Substitutions in a minibinder against an SCP2 domain-containing protein

Target, an SCP2 domain-containing protein: MATIEEIKNALNNWAKMLENPEIAEEFEGYNKTMQFIFPDINLNLQLVFKDKTAKVVDGFNDKAEMSLKVNSDLFMGISTGDIDPMEAFMNGELKPKGDLADLEKLEIFMDID

Starting binder: MLSEEVVRRLKEKRVGFRGFIWVVGALARRLGFSDEELERFARDFLEEVDRMGKEFPPEPEEGDPEMPEEVRRILLDLFRRHFRRKQ

Folding the sequences together gives this model.
Amino acid sequence: MATIEEIKNALNNWAKMLENPEIAEEFEGYNKTMQFIFPDINLNLQLVFKDKTAKVVDGFNDKAEMSLKVNSDLFMGISTGDIDPMEAFMNGELKPKGDLADLEKLEIFMDID
Amino acid sequence: MLSEEVVRRLKEKRVGFRGFIWVVGALARRLGFSDEELERFARDFLEEVDRMGKEFPPEPEEGDPEMPEEVRRILLDLFRRHFRRKQ
């Protein structure tokens, strides 16, 4: 299990990636909420996009346009590049919801090198 | 890009078209698969699905990228085989 602080740090690092103008450009006009659900530690967090920025918000938003359900240690493995997110999806360990266009935005953060 | 024939067959098999397309997009971007390599991957997948012989209910036109468990296992095995070849 990962800690709440480790998960929040990982999401804050994703939000900080938008400080790079090339990445921020991919989010032009993107004003949506990504819900993250970590059932193993009973944690809900949001990544809220507006004006080419993003910020981490506590809790559950039932109006979020997309969501990702994943255990905390698997999420950390994806965020560090140790675990392939597509393999986790095919194993049933990563459970996304939402339109493919929104999932493609999520992939920008998961394709970390 | 997948051929129109392969796209049609994928949709007809009712095996989680949206989930398959999500995986194929990742293969193209992350591993540098050419259109030919993606087409081969998709044809191998269809052959394995045909061999399984199971029928699935109609897929919604919109929705989440979910796939039946049996189909995800086939896809994972093929993904690992193609991943090994790119190394």

Every structure and outcome described here comes from computation, and none from measurement.

1. Binding-wise, the p.Leu31Tyr variant is predicted to improve on the starting binder. Leu31, in the binder's helix 2, has no stable contact, whereas tyrosine's hydroxyl can reach target Asp84 and hydrogen-bond to it. Binder Arg30 loses its salt bridge to that aspartate, but the exchange appears worthwhile. Tyr31 is carried forward.

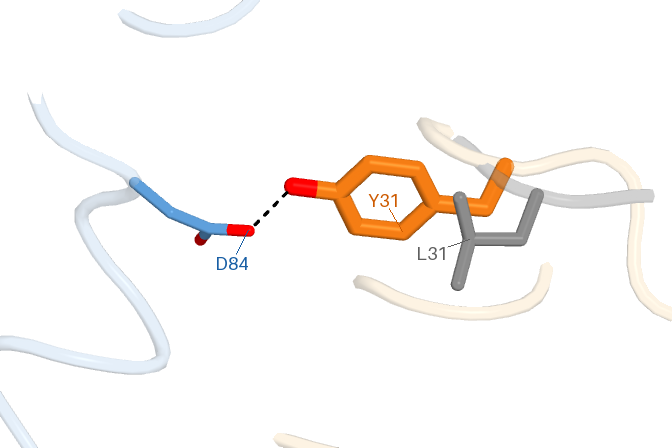
The p.Leu31Tyr substitution beside target Asp84, with the old side chain gray, the new one orange and the target blue. In every panel, a dashed line is a polar contact in that particular model; some don't hold up in repeat predictions, and the text doesn't count them.

2. Bearing p.Gly25Val, the binder is predicted to bind far less strongly than the best design so far. Gly25, in helix 2, makes no lasting target contact, yet the valine variant cannot be placed reliably on the target. A branched side chain may not fit here, though the contacts offer no explanation. Gly25 stays.

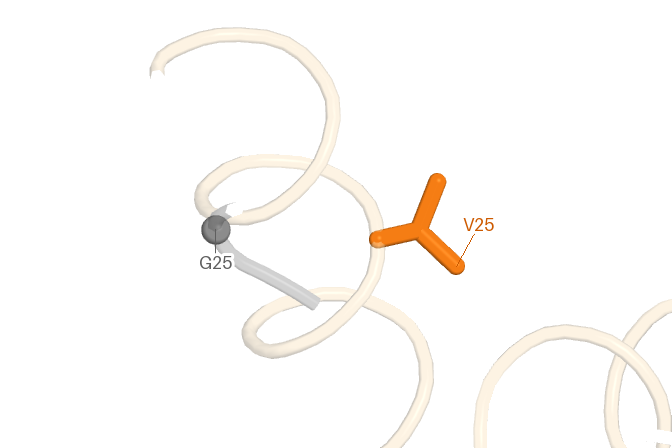
The p.Gly25Val variant laid onto the earlier design's pose, with no target residue near enough to draw.

3. If p.Ala26Trp is applied, predicted binding goes up sharply. Ala26, in helix 2, touches only target Met86. Tryptophan spreads across target Asp84, Pro85, Met86, Glu107 and Met110 and hydrogen-bonds to Asp84, so its broad ring probably covers surface that alanine leaves open. Nearby, binder Arg29 gains packing and a salt bridge with target Glu104, and binder Arg30 hydrogen-bonds to the backbone of target Ile112. Trp26 is kept.

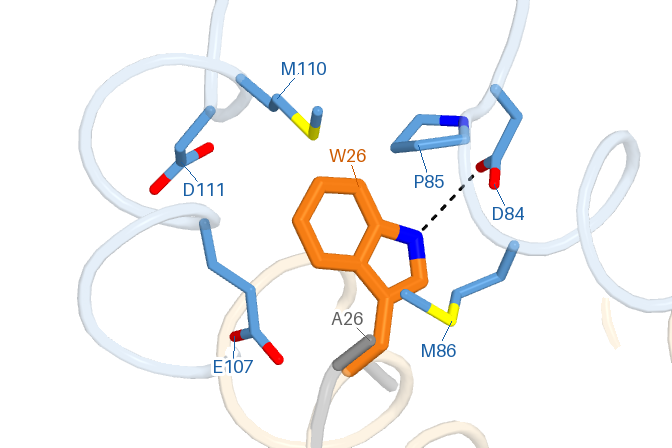
The p.Ala26Trp substitution among target Asp84, Pro85, Met86, Glu107, Met110 and Asp111.

4. As long as p.Phe79Tyr is included, the binder is expected to outbind the best design so far. Phe79, in helix 4, rests against target Asp84, Glu87 and Met90. Tyrosine preserves these contacts, reaches target Met86 and hydrogen-bonds to Asp84, suggesting that a ring with a polar tip suits this partly acidic patch. Binder Val23 and Arg80 gain packing against target Met86 and Glu87, respectively, while binder Tyr31 loses its packing against Asp84. Tyr79 is carried forward.

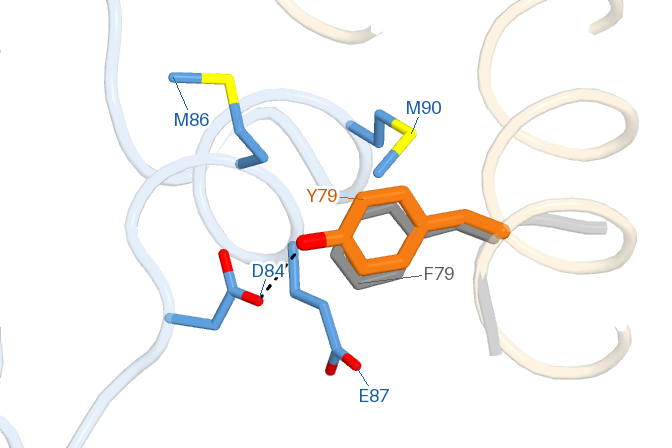
The p.Phe79Tyr substitution with target Asp84, Met86, Glu87 and Met90.

5. With p.Arg18Met and p.Ile21Met, both in helix 2, the binder is expected to bind about as tightly as before. Arg18 only grazes target Leu100, whereas Met18 lies against target Asp99, Leu100 and Leu103. Position 21 goes the other way, largely giving up Leu100. The binder's loop also gains contacts, including a salt bridge from Asp64 to target Lys97, without a net benefit. The pair is set aside.

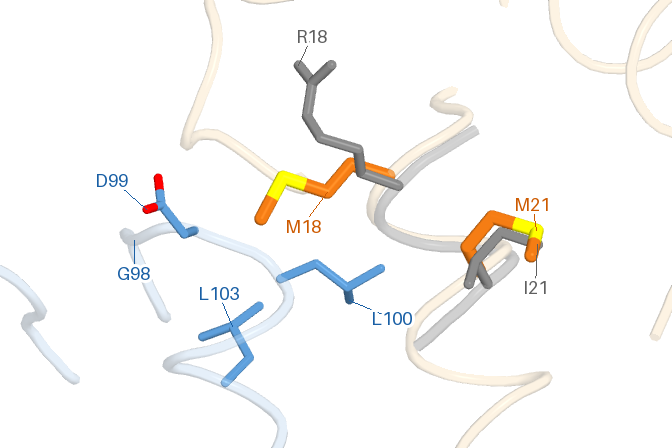
The p.Arg18Met and p.Ile21Met substitutions near target Gly98, Asp99, Leu100 and Leu103.

6. Binding-wise, the variant combining p.Trp26Arg and p.Arg29Tyr is predicted to be severely impaired. Arg26 forms salt bridges with target Asp84 and Glu107 but lacks tryptophan's packing against target Glu107 and Met110. One helical turn along, Tyr29 retains neither arginine's salt bridge to Glu107 nor its contact with target Glu104. Either loss could matter, and neither substitution is kept.

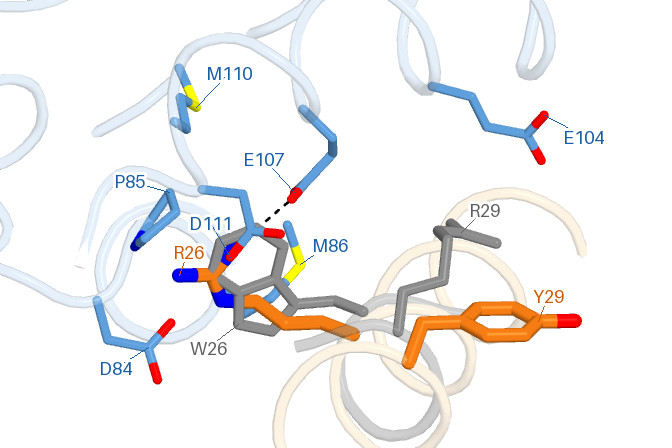
The p.Trp26Arg and p.Arg29Tyr substitutions with target residues including Asp84, Glu104, Glu107 and Met110.

7. Bearing p.Val23Trp and p.Trp26Phe, the binder is predicted to bind much less strongly. Val23, in helix 2, normally nestles against target Met86, Phe89 and Met90, but this variant has no dependable bound arrangement. Tryptophan might crowd that site, or phenylalanine might cover too little at position 26; the effects cannot be separated. Both are dropped.

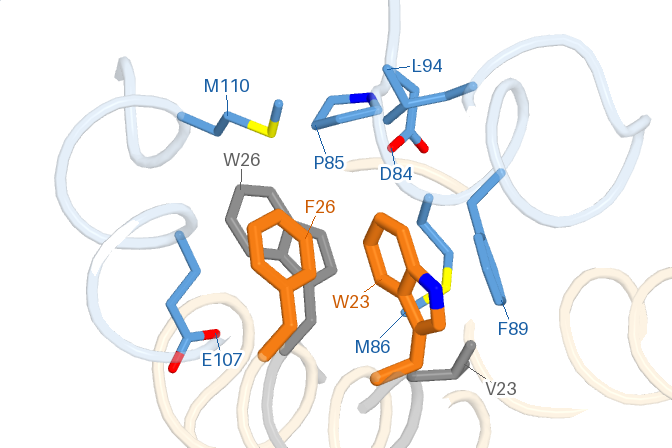
The p.Val23Trp and p.Trp26Phe substitutions with target residues including Met86, Phe89, Glu107 and Met110.

8. If p.Arg18Gly and p.Gly63Glu are applied, predicted binding falls steeply. Binder Arg18 and the loop residue Gly63 only brush target Leu100 and Gly98, respectively, and the variant's placement is too uncertain to read contacts from. Glycine could destabilize helix 2, while glutamate could strain the loop, but both ideas are conjecture. Neither substitution is retained.

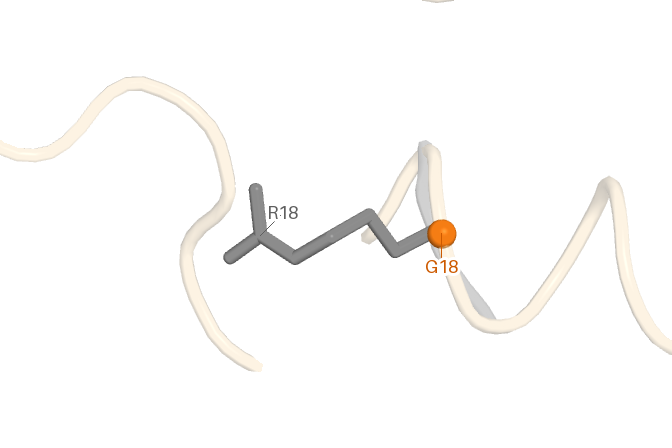
The p.Arg18Gly site, with the variant laid onto the earlier design's pose and no target residue within drawing range.

9. With p.Arg18Met included on its own, the binder is expected to track the best design so far closely. Methionine again replaces a glancing touch with packing against target Asp99, Leu100 and Leu103. Binder Gly63 gains a backbone hydrogen bond with target Gly98 and binder Pro65 meets target Phe89, while binder Val23 leaves target Met86. Added contacts need not add predicted strength, and this variant is not adopted.

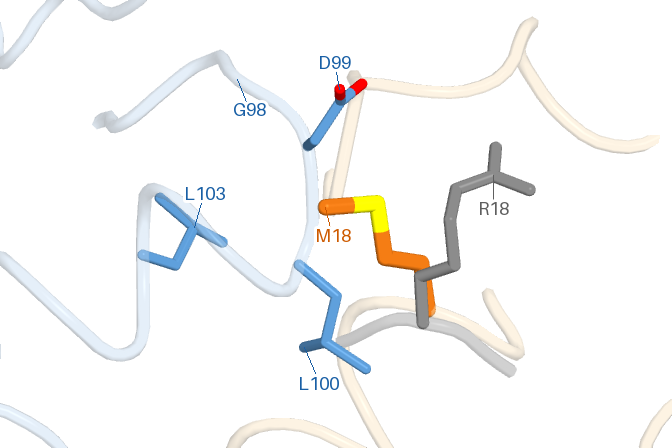
The p.Arg18Met substitution beside target Gly98, Asp99, Leu100 and Leu103.

10. With p.Trp22Ile, the binder is expected to bind far less tightly. Trp22, in helix 2, spans a hydrophobic patch of target Met86, Phe89, Pro96, Leu100 and Leu103 and hydrogen-bonds to target Glu107. Isoleucine retains much of the patch but misses Pro96 and cannot make that bond. Binder Ile21 and Met67 also lose target Leu100 and Phe89, respectively. Hydrophobicity without the ring's reach seems insufficient, so Trp22 stays.

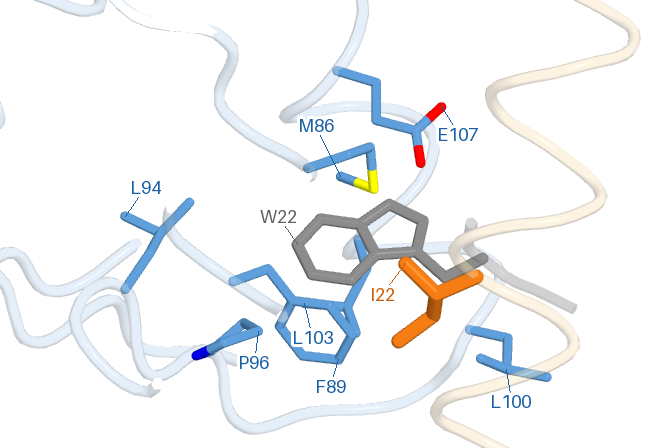
The p.Trp22Ile substitution among target Met86, Phe89, Leu94, Pro96, Leu100, Leu103 and Glu107.

11. Binding-wise, the p.Arg80Val variant is predicted to be essentially unchanged. Arg80, in helix 4, lies against target Glu87 and forms a salt bridge with it, while valine makes no persistent contact. The bridge appears dispensable, perhaps because water competes well for both charges. The best design so far keeps Arg80.

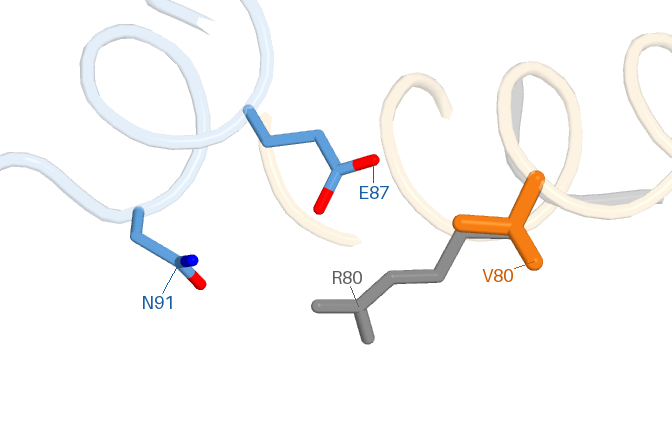
The p.Arg80Val substitution near target Glu87 and Asn91.

12. Bearing p.Trp26Met, the binder is predicted to bind much more weakly. Methionine still touches target Pro85, Met86 and Glu107 but misses Met110. Despite some new contacts elsewhere, binder Trp22 and Val23 both lose target Met86, and Trp22 also loses target Leu100. A flexible chain seems a poor replacement for the broad, rigid ring, and Trp26 remains.

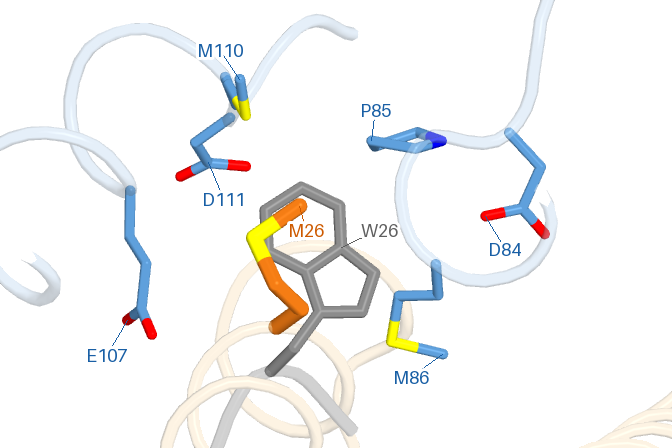
The p.Trp26Met substitution with target Asp84, Pro85, Met86, Glu107, Met110 and Asp111.

13. If p.Arg18Met and p.Phe83Leu are applied together, predicted binding goes up. Met18 again settles against target Asp99, Leu100 and Leu103, binder Gly63 bonds to the backbone of target Gly98, and binder Trp26 reaches target Asp111. Against this, binder Tyr31 loses its hydrogen bond to target Asp84, and binder Glu62 approaches the similarly charged target Asp99. Position 83, in helix 4, has no stable target contact with either side chain. Since p.Arg18Met alone is neutral, Leu83 seems to contribute, at least alongside Met18, but the contacts do not show how. Both are carried forward.

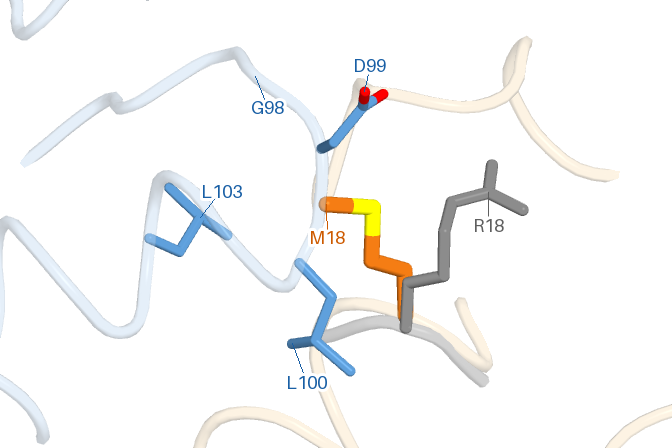
The p.Arg18Met site in this variant, with target Gly98, Asp99, Leu100 and Leu103.

14. As long as p.Trp26Arg is included, the binder is expected to underperform the best design so far. Arginine keeps target Pro85 and Met86 and forms salt bridges with Asp84 and Glu107, but gives up packing against target Glu107, Met110 and Asp111. Binder Arg29 also loses its own bridge to Glu107. Even among acidic residues, charge pairing apparently cannot replace the ring's coverage. Trp26 stays.

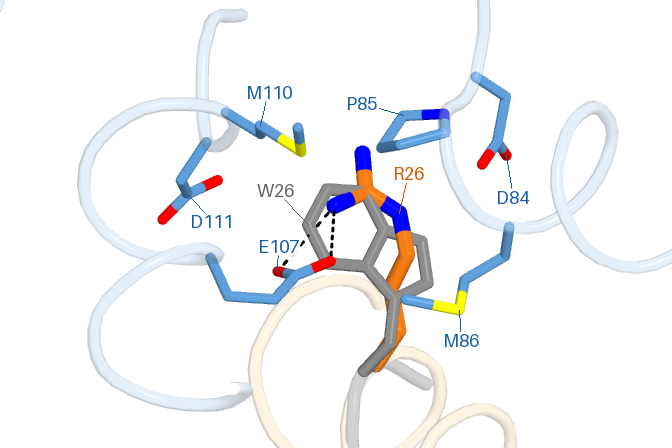
The p.Trp26Arg substitution among target Asp84, Pro85, Met86, Glu107, Met110 and Asp111.

15. With p.Trp26Tyr and p.Leu75Phe, the binder is expected to bind less tightly. Tyr26 touches target Pro85, Met86 and Glu107, with a backbone hydrogen bond to the last, but falls short of Met110 and Asp111. In helix 4, Phe75 meets target Met90 just as leucine does, while binder Val23 loses that contact. The smaller ring at position 26 is a plausible cause, although the pairing leaves this open. Neither is kept.

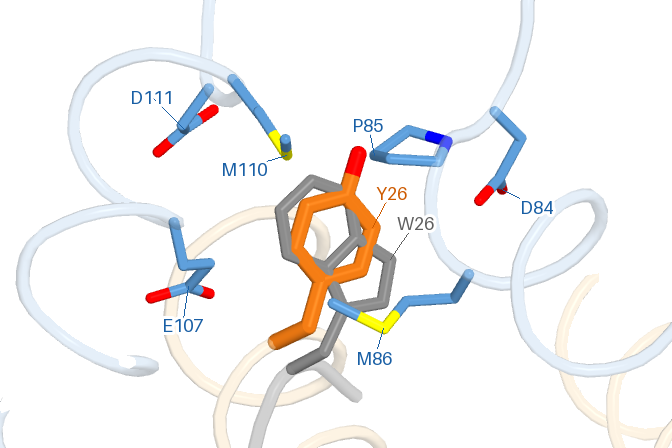
The p.Trp26Tyr substitution beside target Asp84, Pro85, Met86, Glu107, Met110 and Asp111.

16. Binding-wise, the p.Trp26Ser variant is predicted to be impaired. Serine touches target Met86 and hydrogen-bonds to Glu107, but is too short to cover target Pro85, Met110 and Asp111. Binder Arg30 also loses its links to target Ile112 and Asp113. Once more, a polar bond seems not to repay the lost packing, and Trp26 is retained.

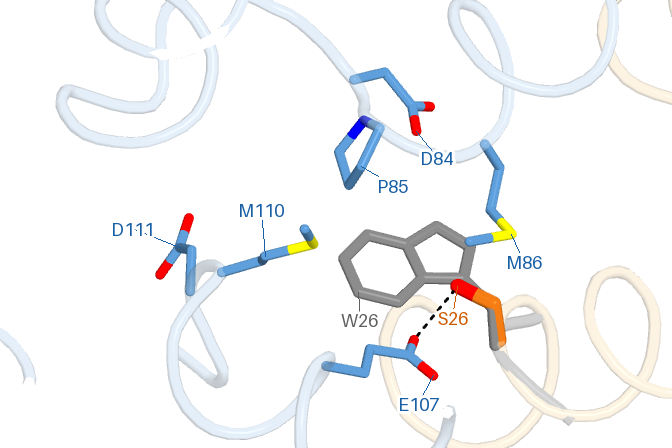
The p.Trp26Ser substitution with target Asp84, Pro85, Met86, Glu107, Met110 and Asp111.

17. Bearing p.Pro65Leu, the binder is predicted to bind with much the same strength. Both proline and leucine at this loop position sit against target Phe89, Pro96 and Leu103, suggesting that the nonpolar contact does not depend on proline's ring. Binder Met18 and Trp26 shed some packing at no evident cost. Pro65 stays.

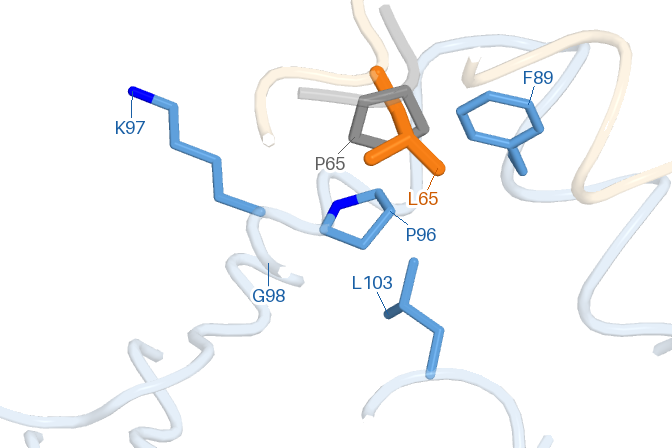
The p.Pro65Leu substitution near target Phe89, Pro96, Lys97, Gly98 and Leu103.

18. If p.Gly63Asp is applied, predicted binding goes down. The backbone of binder Gly63 hydrogen-bonds to that of target Gly98, whereas aspartate finds no steady partner. Binder Pro65 also loses target Phe89, and binder Trp22 loses target Leu100. Glycine may allow a loop shape or close approach that an acidic side chain disfavors, which would also fit variant 8. Gly63 is retained.

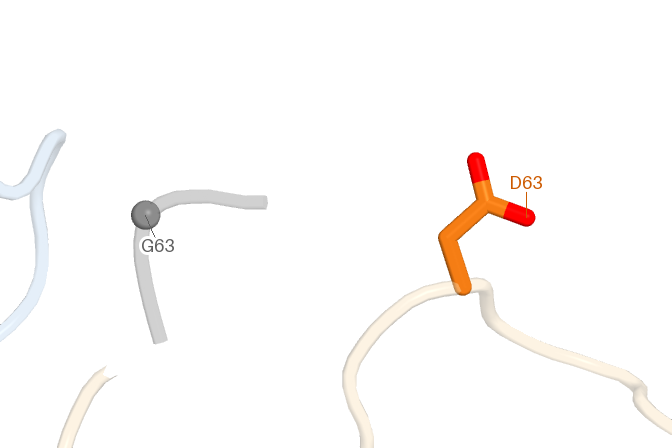
The p.Gly63Asp site, with the old binder laid onto the new pose and no target residue close enough to draw.

19. With p.Met18Lys included, the binder is expected to stay level with the best design so far. Lysine keeps target Leu100, gives up Asp99 and Leu103, and hydrogen-bonds to the backbone of target Gly98, which loses its bond to binder Gly63. Binder Tyr31 regains its bond to target Asp84. These exchanges may roughly cancel, and Met18 stays.

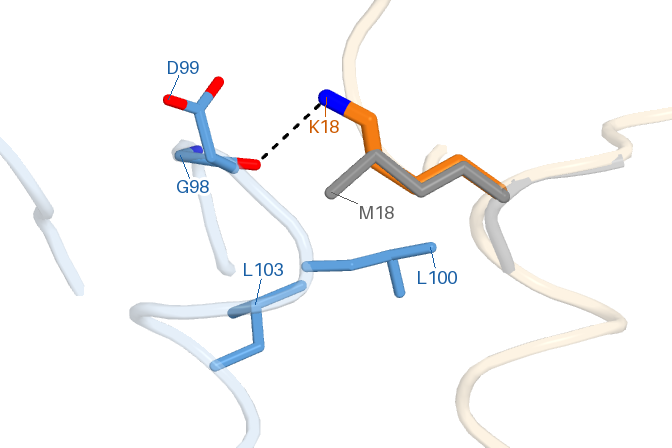
The p.Met18Lys substitution beside target Gly98, Asp99, Leu100 and Leu103.

The best design overall is variant 13, which carries p.Arg18Met, p.Ala26Trp, p.Leu31Tyr, p.Phe79Tyr and p.Phe83Leu. Its interface is modelled with confidence, and it is predicted to bind far better than the starting binder.

Final binder: MLSEEVVRRLKEKRVGFMGFIWVVGWLARRYGFSDEELERFARDFLEEVDRMGKEFPPEPEEGDPEMPEEVRRILLDLYRRHLRRKQ

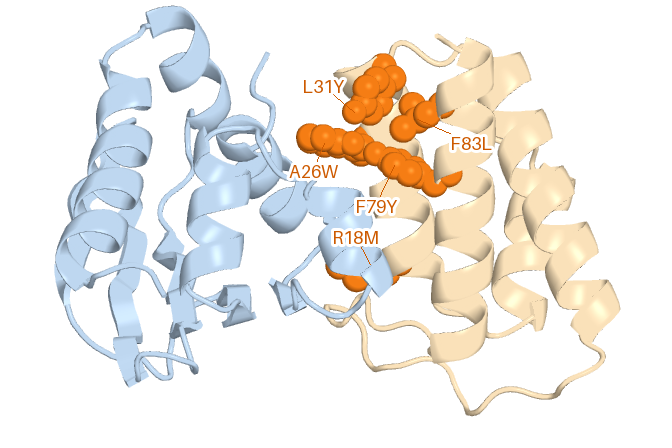
The whole final complex, with the target pale blue, the binder pale orange and side chains that differ from the start as orange spheres.

Against this target, the predictions favor large aromatic side chains on the binder's helix 2. Trp22 covers the hydrophobic patch around target Phe89, Pro96 and Leu103, while Trp26 spans target Pro85, Met86, Glu107, Met110 and Asp111. Beside them, binder Val23 supplies compact nonpolar packing, and binder Arg29 and Arg30 pair with target Glu104, Glu107, Asp111 and Asp113.

Tyrosine is favored at binder positions 79 and 31, within hydrogen-bonding reach of target Asp84, although only Tyr79 holds that bond in the final model. The binder's loop does best with glycine at 63 and accepts proline or leucine at 65. Binder position 18 tolerates long side chains, position 80 can spare its salt bridge, and Leu83 is supported only in combination with Met18.

The predictions argue against shrinking either tryptophan, trading Trp26 for a charged or small polar residue, and placing valine at binder position 25 or an acidic residue at 63. Tryptophan at 23, tyrosine at 29, glycine at 18 and phenylalanine at 75 appear only in unfavorable pairs, so their individual effects remain uncertain.